A minibinder against DinB from Cytophagales

The surface this binder covers on the damage-inducible protein DinB from Cytophagales is formed by one face of a helix, the loop that follows it, and a short strand and loop from further along the chain. It offers aromatic and proline rings to pack against, along with polar side chains and exposed backbone. The binder is an 84-residue helical minibinder. All structures here are computed, and every change in binding is a prediction rather than a measurement.

Target sequence: MTSLPTQQYELVKSARGALLAYCATLTPAHFGEPLAQFDGSGIRQLLVHVAGTYHFWLGTFALRHQPPAFAAEHAYDLAQVRQLYDDVNMLVEEFTRHFHGRWDDTVTGPVANRVTLVSTTPLELLLHVITHEFHHKGQVLSMSRQLGYQPADTDIIRFP

Starting binder: QSSSSPSDEEADDQKIAEALQELYELYKAMKKSKSSKKSKKLAKKFKKKLKKLKKLLKAAGFENWSDKEVETYAYQQMFFARLQ

Predicted starting complex, target first:
């Protein structure tokens, strides 16, 4: 029987798929363009940031795994961004398997720029990274509107 | 090794958190430095602190990571944790 967190993440992947398919309609120049109204952030930069945040909280903080190498200044194209999310999917699968039946366990660890250690739960961690992704999805859509595009429907509940 | 209690694990993790903060302050100082000599001196301190971090990570139960993996961890902490 597939667990509820696993089923919820399948829905997250579905919405991300719609967003990435929409991003494929942008020119490569617009995909990578830093925007002054967003403090120099851009569509690509946010998509890479979201992938990195999954790795930080689920991989490094919770599982104490070695982090992946992210090149902060690398100009990922969309195919490379899709590969980053393939790795995120493998990590989420490992995370949900590891914490199966233990969603309320305490997870404690160091976080830079924090005097006090962070204590949380696997439930809170998974919800944190998912809602963080959707927060930045909204920004990505706003950036694309500023660049002159009209976003496709990228909600979980979608009508073709 | 003495028994591992929650307070012992917290103490190990707290040392990591402090080392990470020191690395972040050194990184910021290196970015602001206008002197090649000062920048090299700060970079040397940064590498020395990474070696200390490596020992702290091992003591806290992380796998035995390479110098490169420890460096990657430090940058991950400095850049991703802040941008929640």
């Amino acid at each position: 029987m597939t667990s509820l967190p696993t089923q919820q993440y399948e829905l997250v992947k579905s919405a991300r798929g719609a967003l990435l398919a929409y991003c494929a309609t942008l020119t490569p120049a617009h995909f990578g363009e830093p925007l002054a109204q967003f403090d120099g952030s851009g569509i690509r930069q946010l998509l890479v940031h979201v992938a990195g945040t999954y790795h930080f909280w689920l991989g490094t903080f919770a599982l104490r795994h070695q982090p992946p190498a992210f090149a902060a200044e690398h100009a990922y194209d969309l195919a490379q961004v899709r590969q980053l999310y393939d790795d995120v999917n493998m990590l989420v699968e490992e995370f949900t398997r590891h914490f199966h039946g233990r969603w309320d366990d305490t997870v404690t660890g160091p976080v830079a720029n924090r005097v006090t250690l962070v204590s949380t739960t696997p439930l809170e961690l998974l919800l944190h990274v998912i809602t963080h992704e959707f927060h930045h999805k909204g920004q990505v859509l706003s950036m694309s509107r500023q660049l002159g595009y009209q976003p496709a429907d990228t909600d979980i509940i979608r009508f073709p | 090794q003495s028994s591992s209690s929650p307070s012992d694990e917290e103490a190990d993790d707290q040392k990591i958190a402090e080392a990470l903060q020191e690395l972040y302050e050194l990184y910021k100082a290196m970015k602001k430095s206008k002197s090649s000599k000062k920048s090299k001196k700060l970079a040397k301190k940064f590498k020395k602190k990474l070696k200390k971090l490596k020992k702290l990570l091992k003591a806290a139960g992380f796998e035995n990571w390479s110098d490169k993996e420890v460096e990657t961890y430090a940058y991950q902490q400095m850049f991703f944790a802040r941008l929640q």

The binder's first helix lies along target residues 110 to 117, and its Asp13 forms a salt bridge with target Arg64. A binder loop carrying Phe62 and Trp65 meets target residues 64 to 67. The third helix runs past target Pro67, Thr60 and Phe56 toward His49. Each candidate is made from the best design so far and compared with it. Substitutions are always in the binder.

The first candidate, Trp65→Tyr, is predicted to weaken binding. Tryptophan lies against the target's His65, Gln66 and Pro67. Tyrosine keeps the packing on Gln66 and Pro67, but trades that on His65 for a hydrogen bond to its backbone, and contacts shift at the far end of the third helix. The broader indole ring probably covers this loop better, and Trp65 stays.

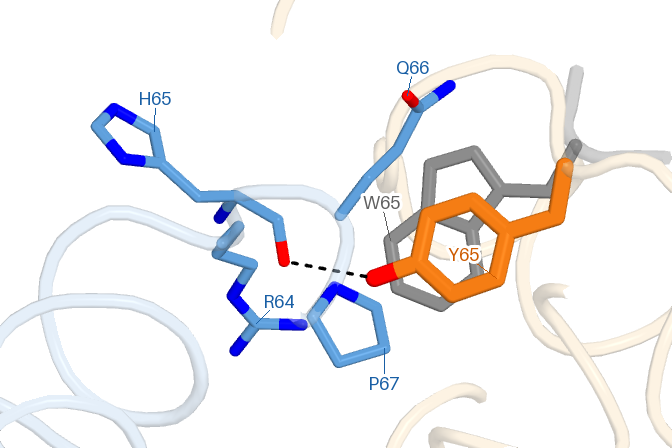
Trp65→Tyr beside target His65, Gln66 and Pro67, with the old side chain in gray, the new one in orange and the target's residues in blue. The close-ups each come from a single predicted structure, whose polar contacts are dashed; a bond that most other predictions lack is treated as absent in the text.

With Glu69→Thr, predicted binding is stronger. Glutamate in the third helix packs only on target Gln66, whereas threonine also touches Pro67. A short, branched side chain may sit more snugly against this loop than a long, charged one. Elsewhere, binder Phe80 picks up target His49 and binder Gln84 leaves target Trp57. This becomes the best design so far.

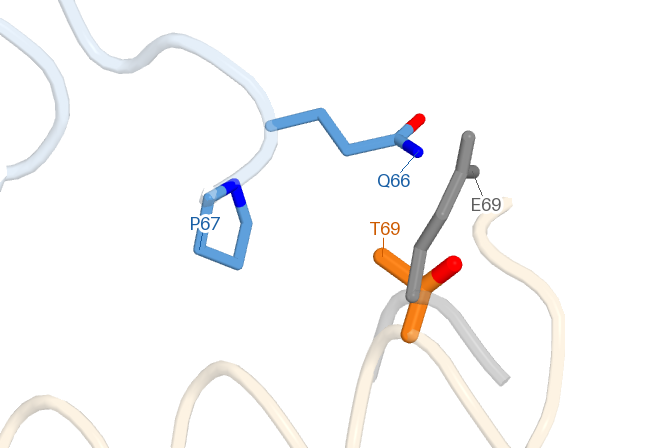
Glu69→Thr beside target Gln66 and Pro67.

Phe80→Tyr leaves predicted binding essentially unchanged. Either ring rests on the target helix at His49, Gly52, Thr53 and Phe56, where the glycine's lack of a side chain makes room for a flat group. The added hydroxyl finds no partner, and phenylalanine is retained.

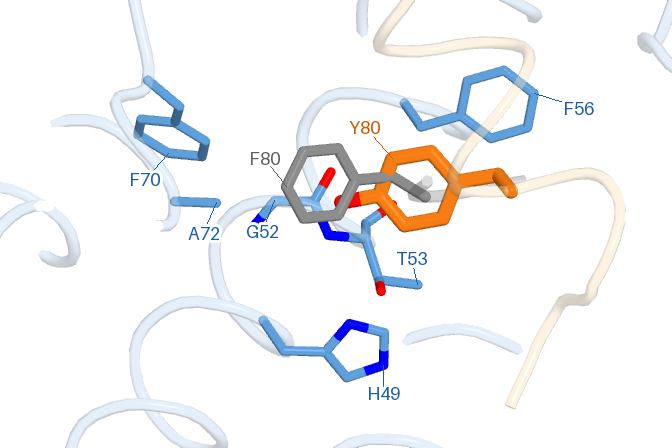
Phe80→Tyr with target His49, Gly52, Thr53 and Phe56.

Gln77→Phe is expected to hurt. Glutamine packs on target Phe56 and Val111 while hydrogen bonding to the backbone of Pro110 and Ala112. Phenylalanine touches all of these and Thr60 too, but cannot make the hydrogen bonds, and binder Tyr73 and Gln76 lose some packing. The likely lesson is that greater nonpolar contact does not pay for leaving backbone groups without a partner. Gln77 remains.

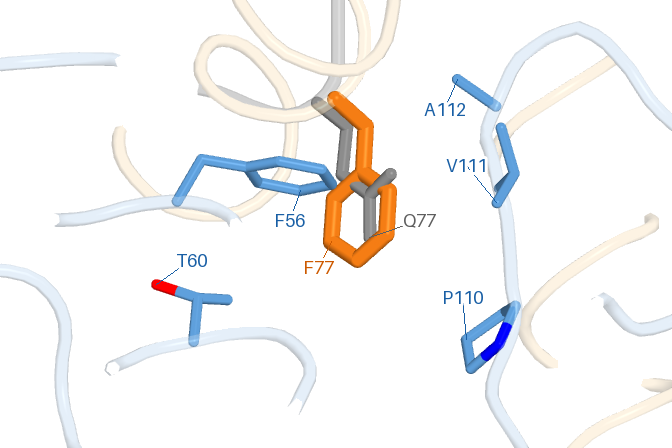
Gln77→Phe among target Phe56, Thr60, Pro110, Val111 and Ala112.

For Leu20→Phe, the predicted loss is large. Leucine, in the first helix, rests on target Ala112. With phenylalanine there, the binder cannot be placed reliably on the target, so there are no new contacts to interpret. A rigid ring may be too bulky for this spot, though that is only a guess. Leucine is kept.

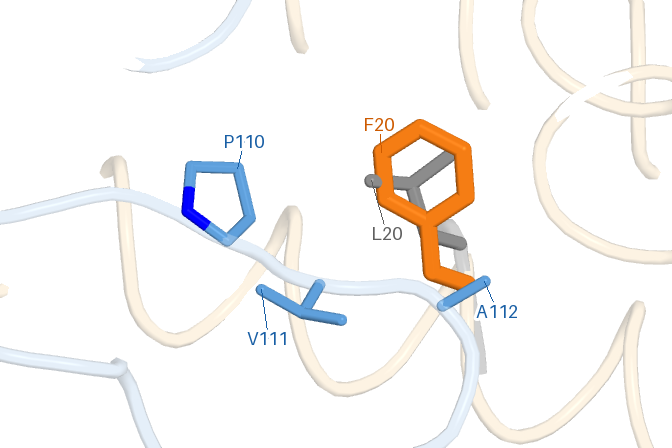
Leu20→Phe near target Pro110, Val111 and Ala112.

The predicted effect of Asp13→Thr/Phe62→Asn is negative. Threonine still packs on target Pro110 and Leu117 and adds Gly109, but the salt bridge to Arg64 disappears. Asparagine, meanwhile, gives up the packing that Phe62 makes on the same arginine. Losing hold of Arg64 plausibly explains the result, although the blame cannot be divided between the substitutions. Neither is adopted.

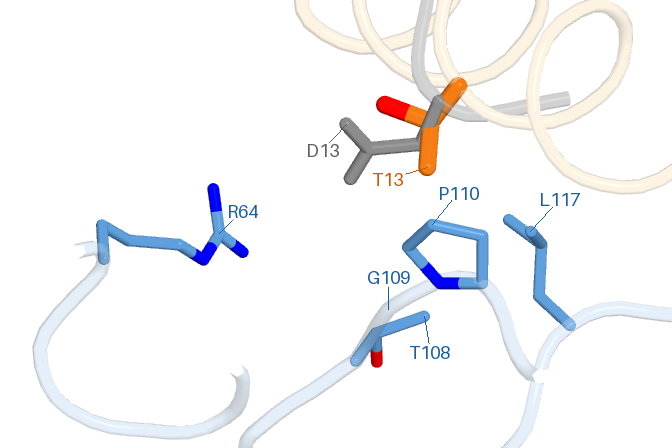
Asp13→Thr with target Arg64, Gly109, Pro110 and Leu117.

Gln21→Asn makes no appreciable difference to predicted binding. Glutamine hydrogen bonds to the backbone of target Asn113 and Arg114, while the shorter asparagine only grazes those residues. These bonds seem to add little here, perhaps because water can replace them. The best design so far is unchanged.

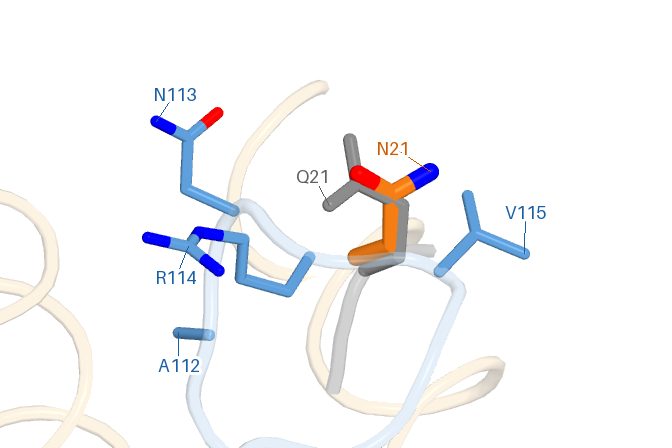
Gln21→Asn beside target Asn113 and Arg114.

Next comes Asp13→Tyr/Phe80→Tyr, whose predicted effect is neutral. Tyr13 replaces the salt bridge to target Arg64 with a hydrogen bond and packing, and spreads over Thr108 and Gly109 as well as Pro110 and Leu117, while binder Ala17 loses touch with Pro110. Tyr80 now hydrogen bonds to the backbone of target Gly52. Since Tyr80 alone is also neutral, position 13 apparently can do without a charge if it engages Arg64 another way. The pair is not carried forward.

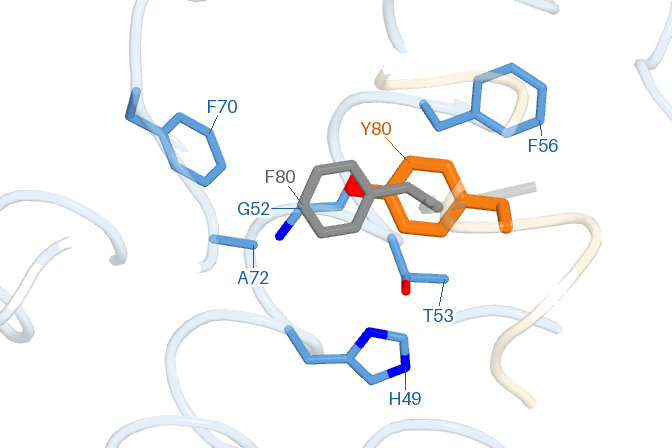
Phe80→Tyr, from the candidate that also has Asp13→Tyr, with target His49, Gly52, Thr53 and Phe56.

Phe80→Asp brings a predicted loss. The ring covers target His49, Gly52, Thr53 and Phe56, whereas aspartate makes only glancing contact with His49 and Thr53. Given that tyrosine is tolerated, this patch seems to need a broad aromatic face, which a small, charged group cannot supply. Phe80 stays.

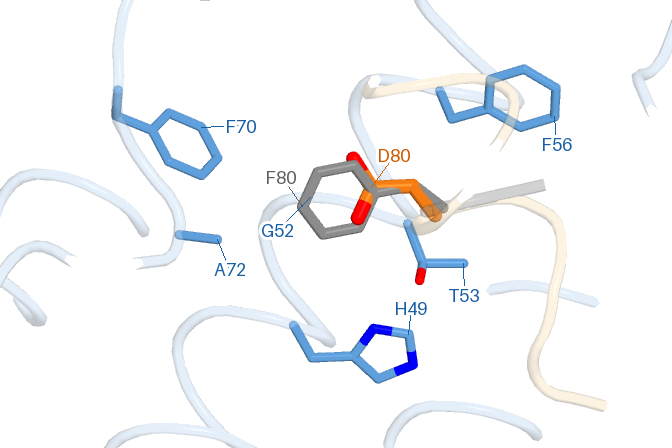
Phe80→Asp with target His49, Gly52, Thr53 and Phe56.

Predicted binding is about the same with Glu9→Tyr. Glutamate only brushes target Arg64, and tyrosine makes no lasting contact with the target. A large ring at this edge of the interface seems to have nothing to lie against, and it is set aside.

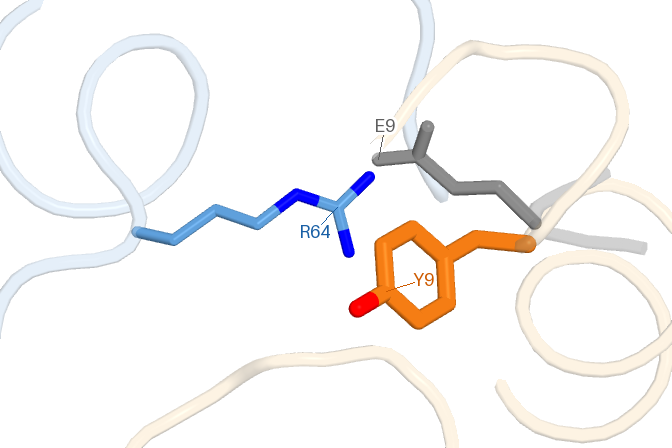
Glu9→Tyr near target Arg64.

Glu9→Gln/Gln21→Asn is predicted to strengthen binding. Gln9 skims target Arg64 just as glutamate does. This time Asn21 makes the hydrogen bonds to the backbone of target Asn113 and Arg114, though without glutamine's packing on Asn113. These contacts do not explain the gain. Asn21 alone is neutral, which points to Gln9 or to the combination, but Gln9 is not tested by itself. Both enter the best design so far.

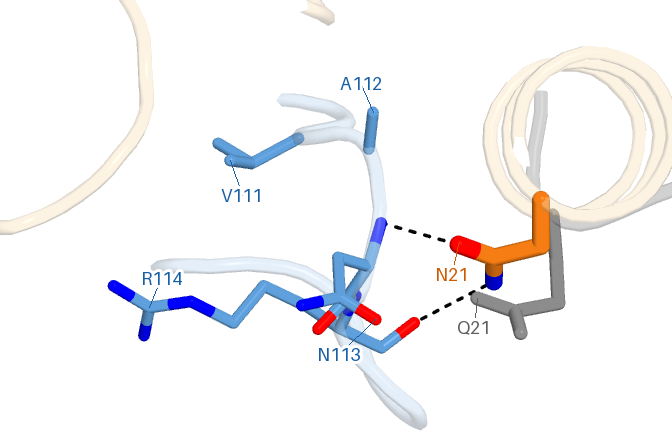
Gln21→Asn, from the candidate that also has Glu9→Gln, beside target Asn113 and Arg114.

With Glu10→Asp/Gln76→Asn, predicted binding holds steady. Asp10 packs on target Leu117, which glutamate only grazes. Asn76 gives up glutamine's packing on target Phe56 and Thr60 and its hydrogen bond to Thr60, while binder Leu83 reaches target His132. Gains and losses may cancel, or each may be minor. Neither substitution is kept.

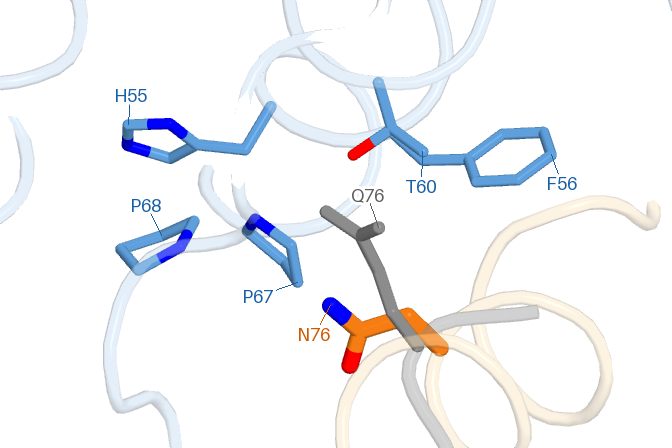
Gln76→Asn, from the candidate that also has Glu10→Asp, with target Phe56, Thr60 and Pro67.

Met78→Val is expected neither to help nor to hurt. Methionine, in the third helix, has no stable contact with the target, and valine just reaches target Ala112. The position probably contributes little to the interface, and methionine remains.

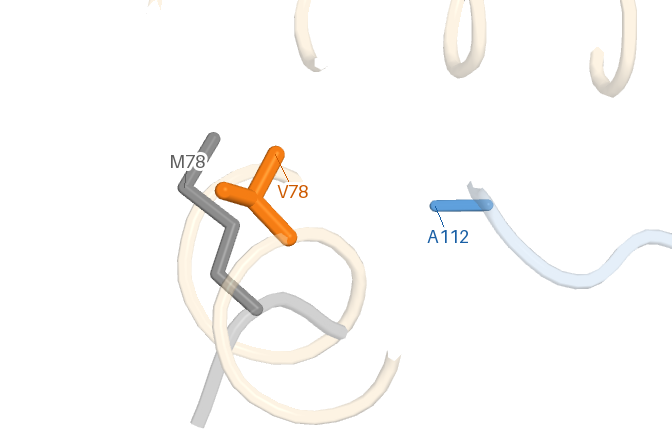
Met78→Val near target Ala112.

Predicted binding is weaker with Ala81→Leu. Alanine sits against target Phe56, and leucine extends the packing to Trp57 and Val111. The added contacts do not account for a loss, but the larger side chain may crowd a space that fits a methyl group. It is not adopted.

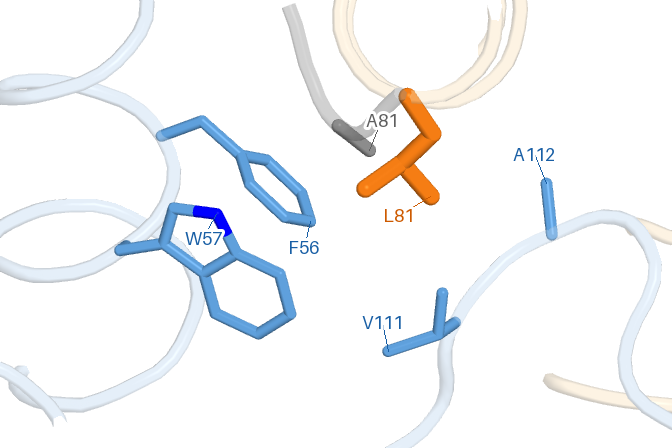
Ala81→Leu among target Phe56, Trp57 and Val111.

Ala81→Glu also has a negative predicted effect. Glutamate loses the packing on target Phe56 and only brushes Asn113. Binder Asn21 loses both hydrogen bonds to the target backbone, suggesting that the binder shifts. With nonpolar and charged replacements both faring worse, size is the likely common problem, and Ala81 stays.

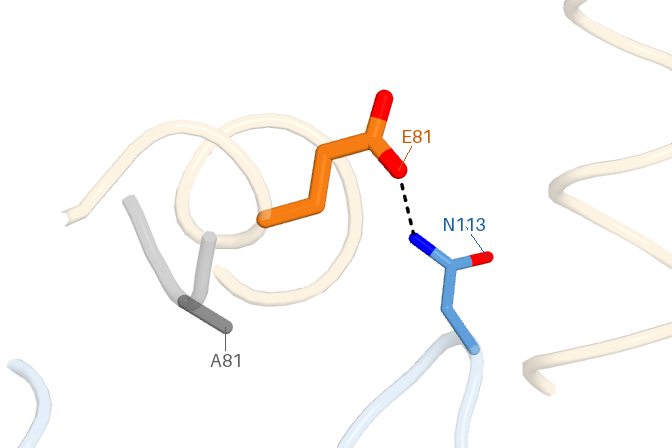
Ala81→Glu near target Asn113, with the old binder laid onto the new pose.

Thr72→Asp produces no real change in predicted binding. Both side chains pack on target Pro67 from the third helix, so this spot appears to accept a short residue with or without a charge. Threonine is retained.

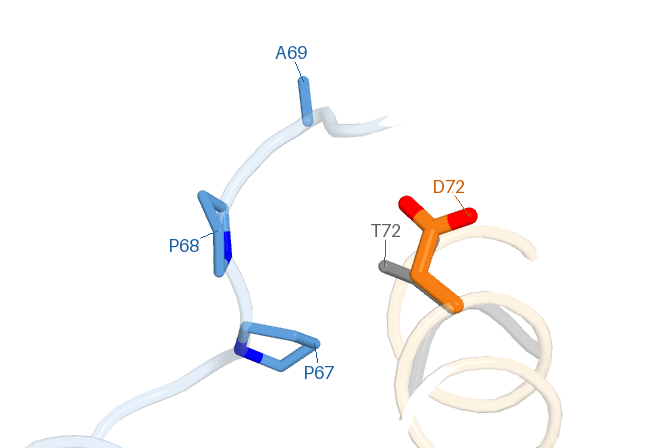
Thr72→Asp beside target Pro67.

Phe79→Tyr is expected to help. Phenylalanine packs on target Ala72, whereas tyrosine lies against target His49 and hydrogen bonds to it. Binder Phe80 gives up its own contact with His49, and Thr69 and Gln77 lose some packing. The hydroxyl's pairing with the histidine ring probably outweighs these losses. This candidate becomes the best design so far.

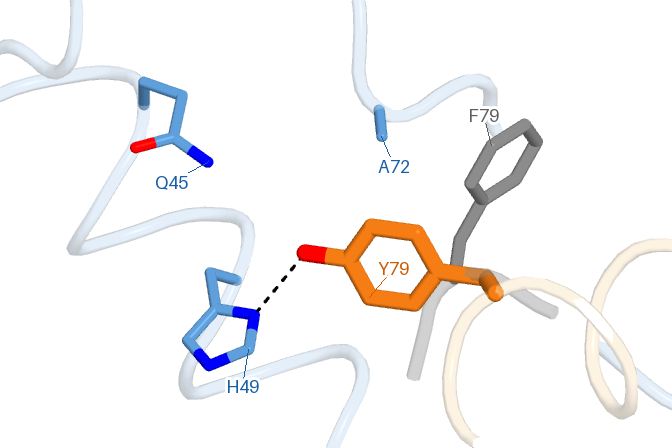
Phe79→Tyr with target His49 and Ala72.

The predicted effect of Asn64→Lys is negligible. Neither side chain at this position in the binder loop keeps contact with the target, so the new charge presumably has no partner there. Asparagine is kept.

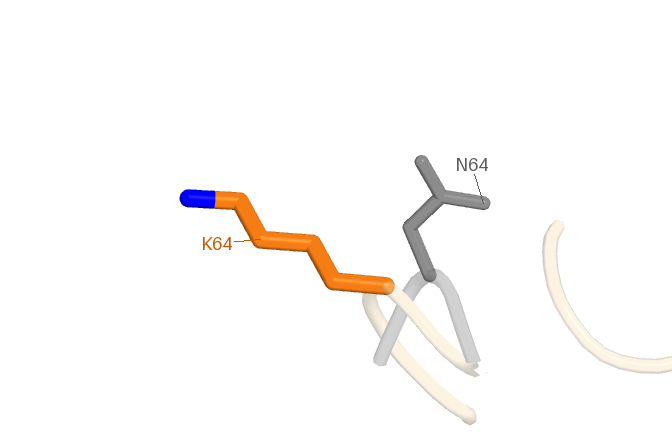
Asn64→Lys, with no target residue close enough to be drawn.

The best design overall carries Glu9→Gln/Gln21→Asn/Glu69→Thr/Phe79→Tyr. Its predicted binding is much stronger than that of the starting binder, and its interface is modelled with confidence.

Final binder: QSSSSPSDQEADDQKIAEALNELYELYKAMKKSKSSKKSKKLAKKFKKKLKKLKKLLKAAGFENWSDKTVETYAYQQMYFARLQ

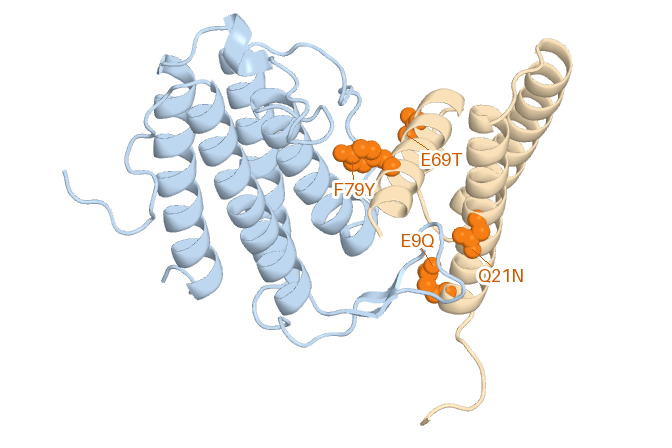
The whole final complex, with the target in pale blue, the binder in pale orange and the side chains that differ from the start as orange spheres.

Against this target, the predictions favor aromatic rings at particular binder positions: tryptophan at 65 over the target's His65 to Pro67 loop, phenylalanine or tyrosine at 80 over Gly52 and Phe56, and tyrosine at 79 to hydrogen bond with His49. They favor glutamine at 77 to pair with the backbone of target Pro110 and Ala112, and threonine over glutamate at 69. They also favor holding target Arg64, with Phe62 alongside aspartate or tyrosine at 13. Gln9 and Asn21 are supported only as a pair, while binder positions 64, 72 and 78 tolerate the changes tried. The things to avoid are a ring in place of Leu20 or Gln77, a small, charged residue at 80, and added bulk at Ala81, even when a larger side chain touches more of the target.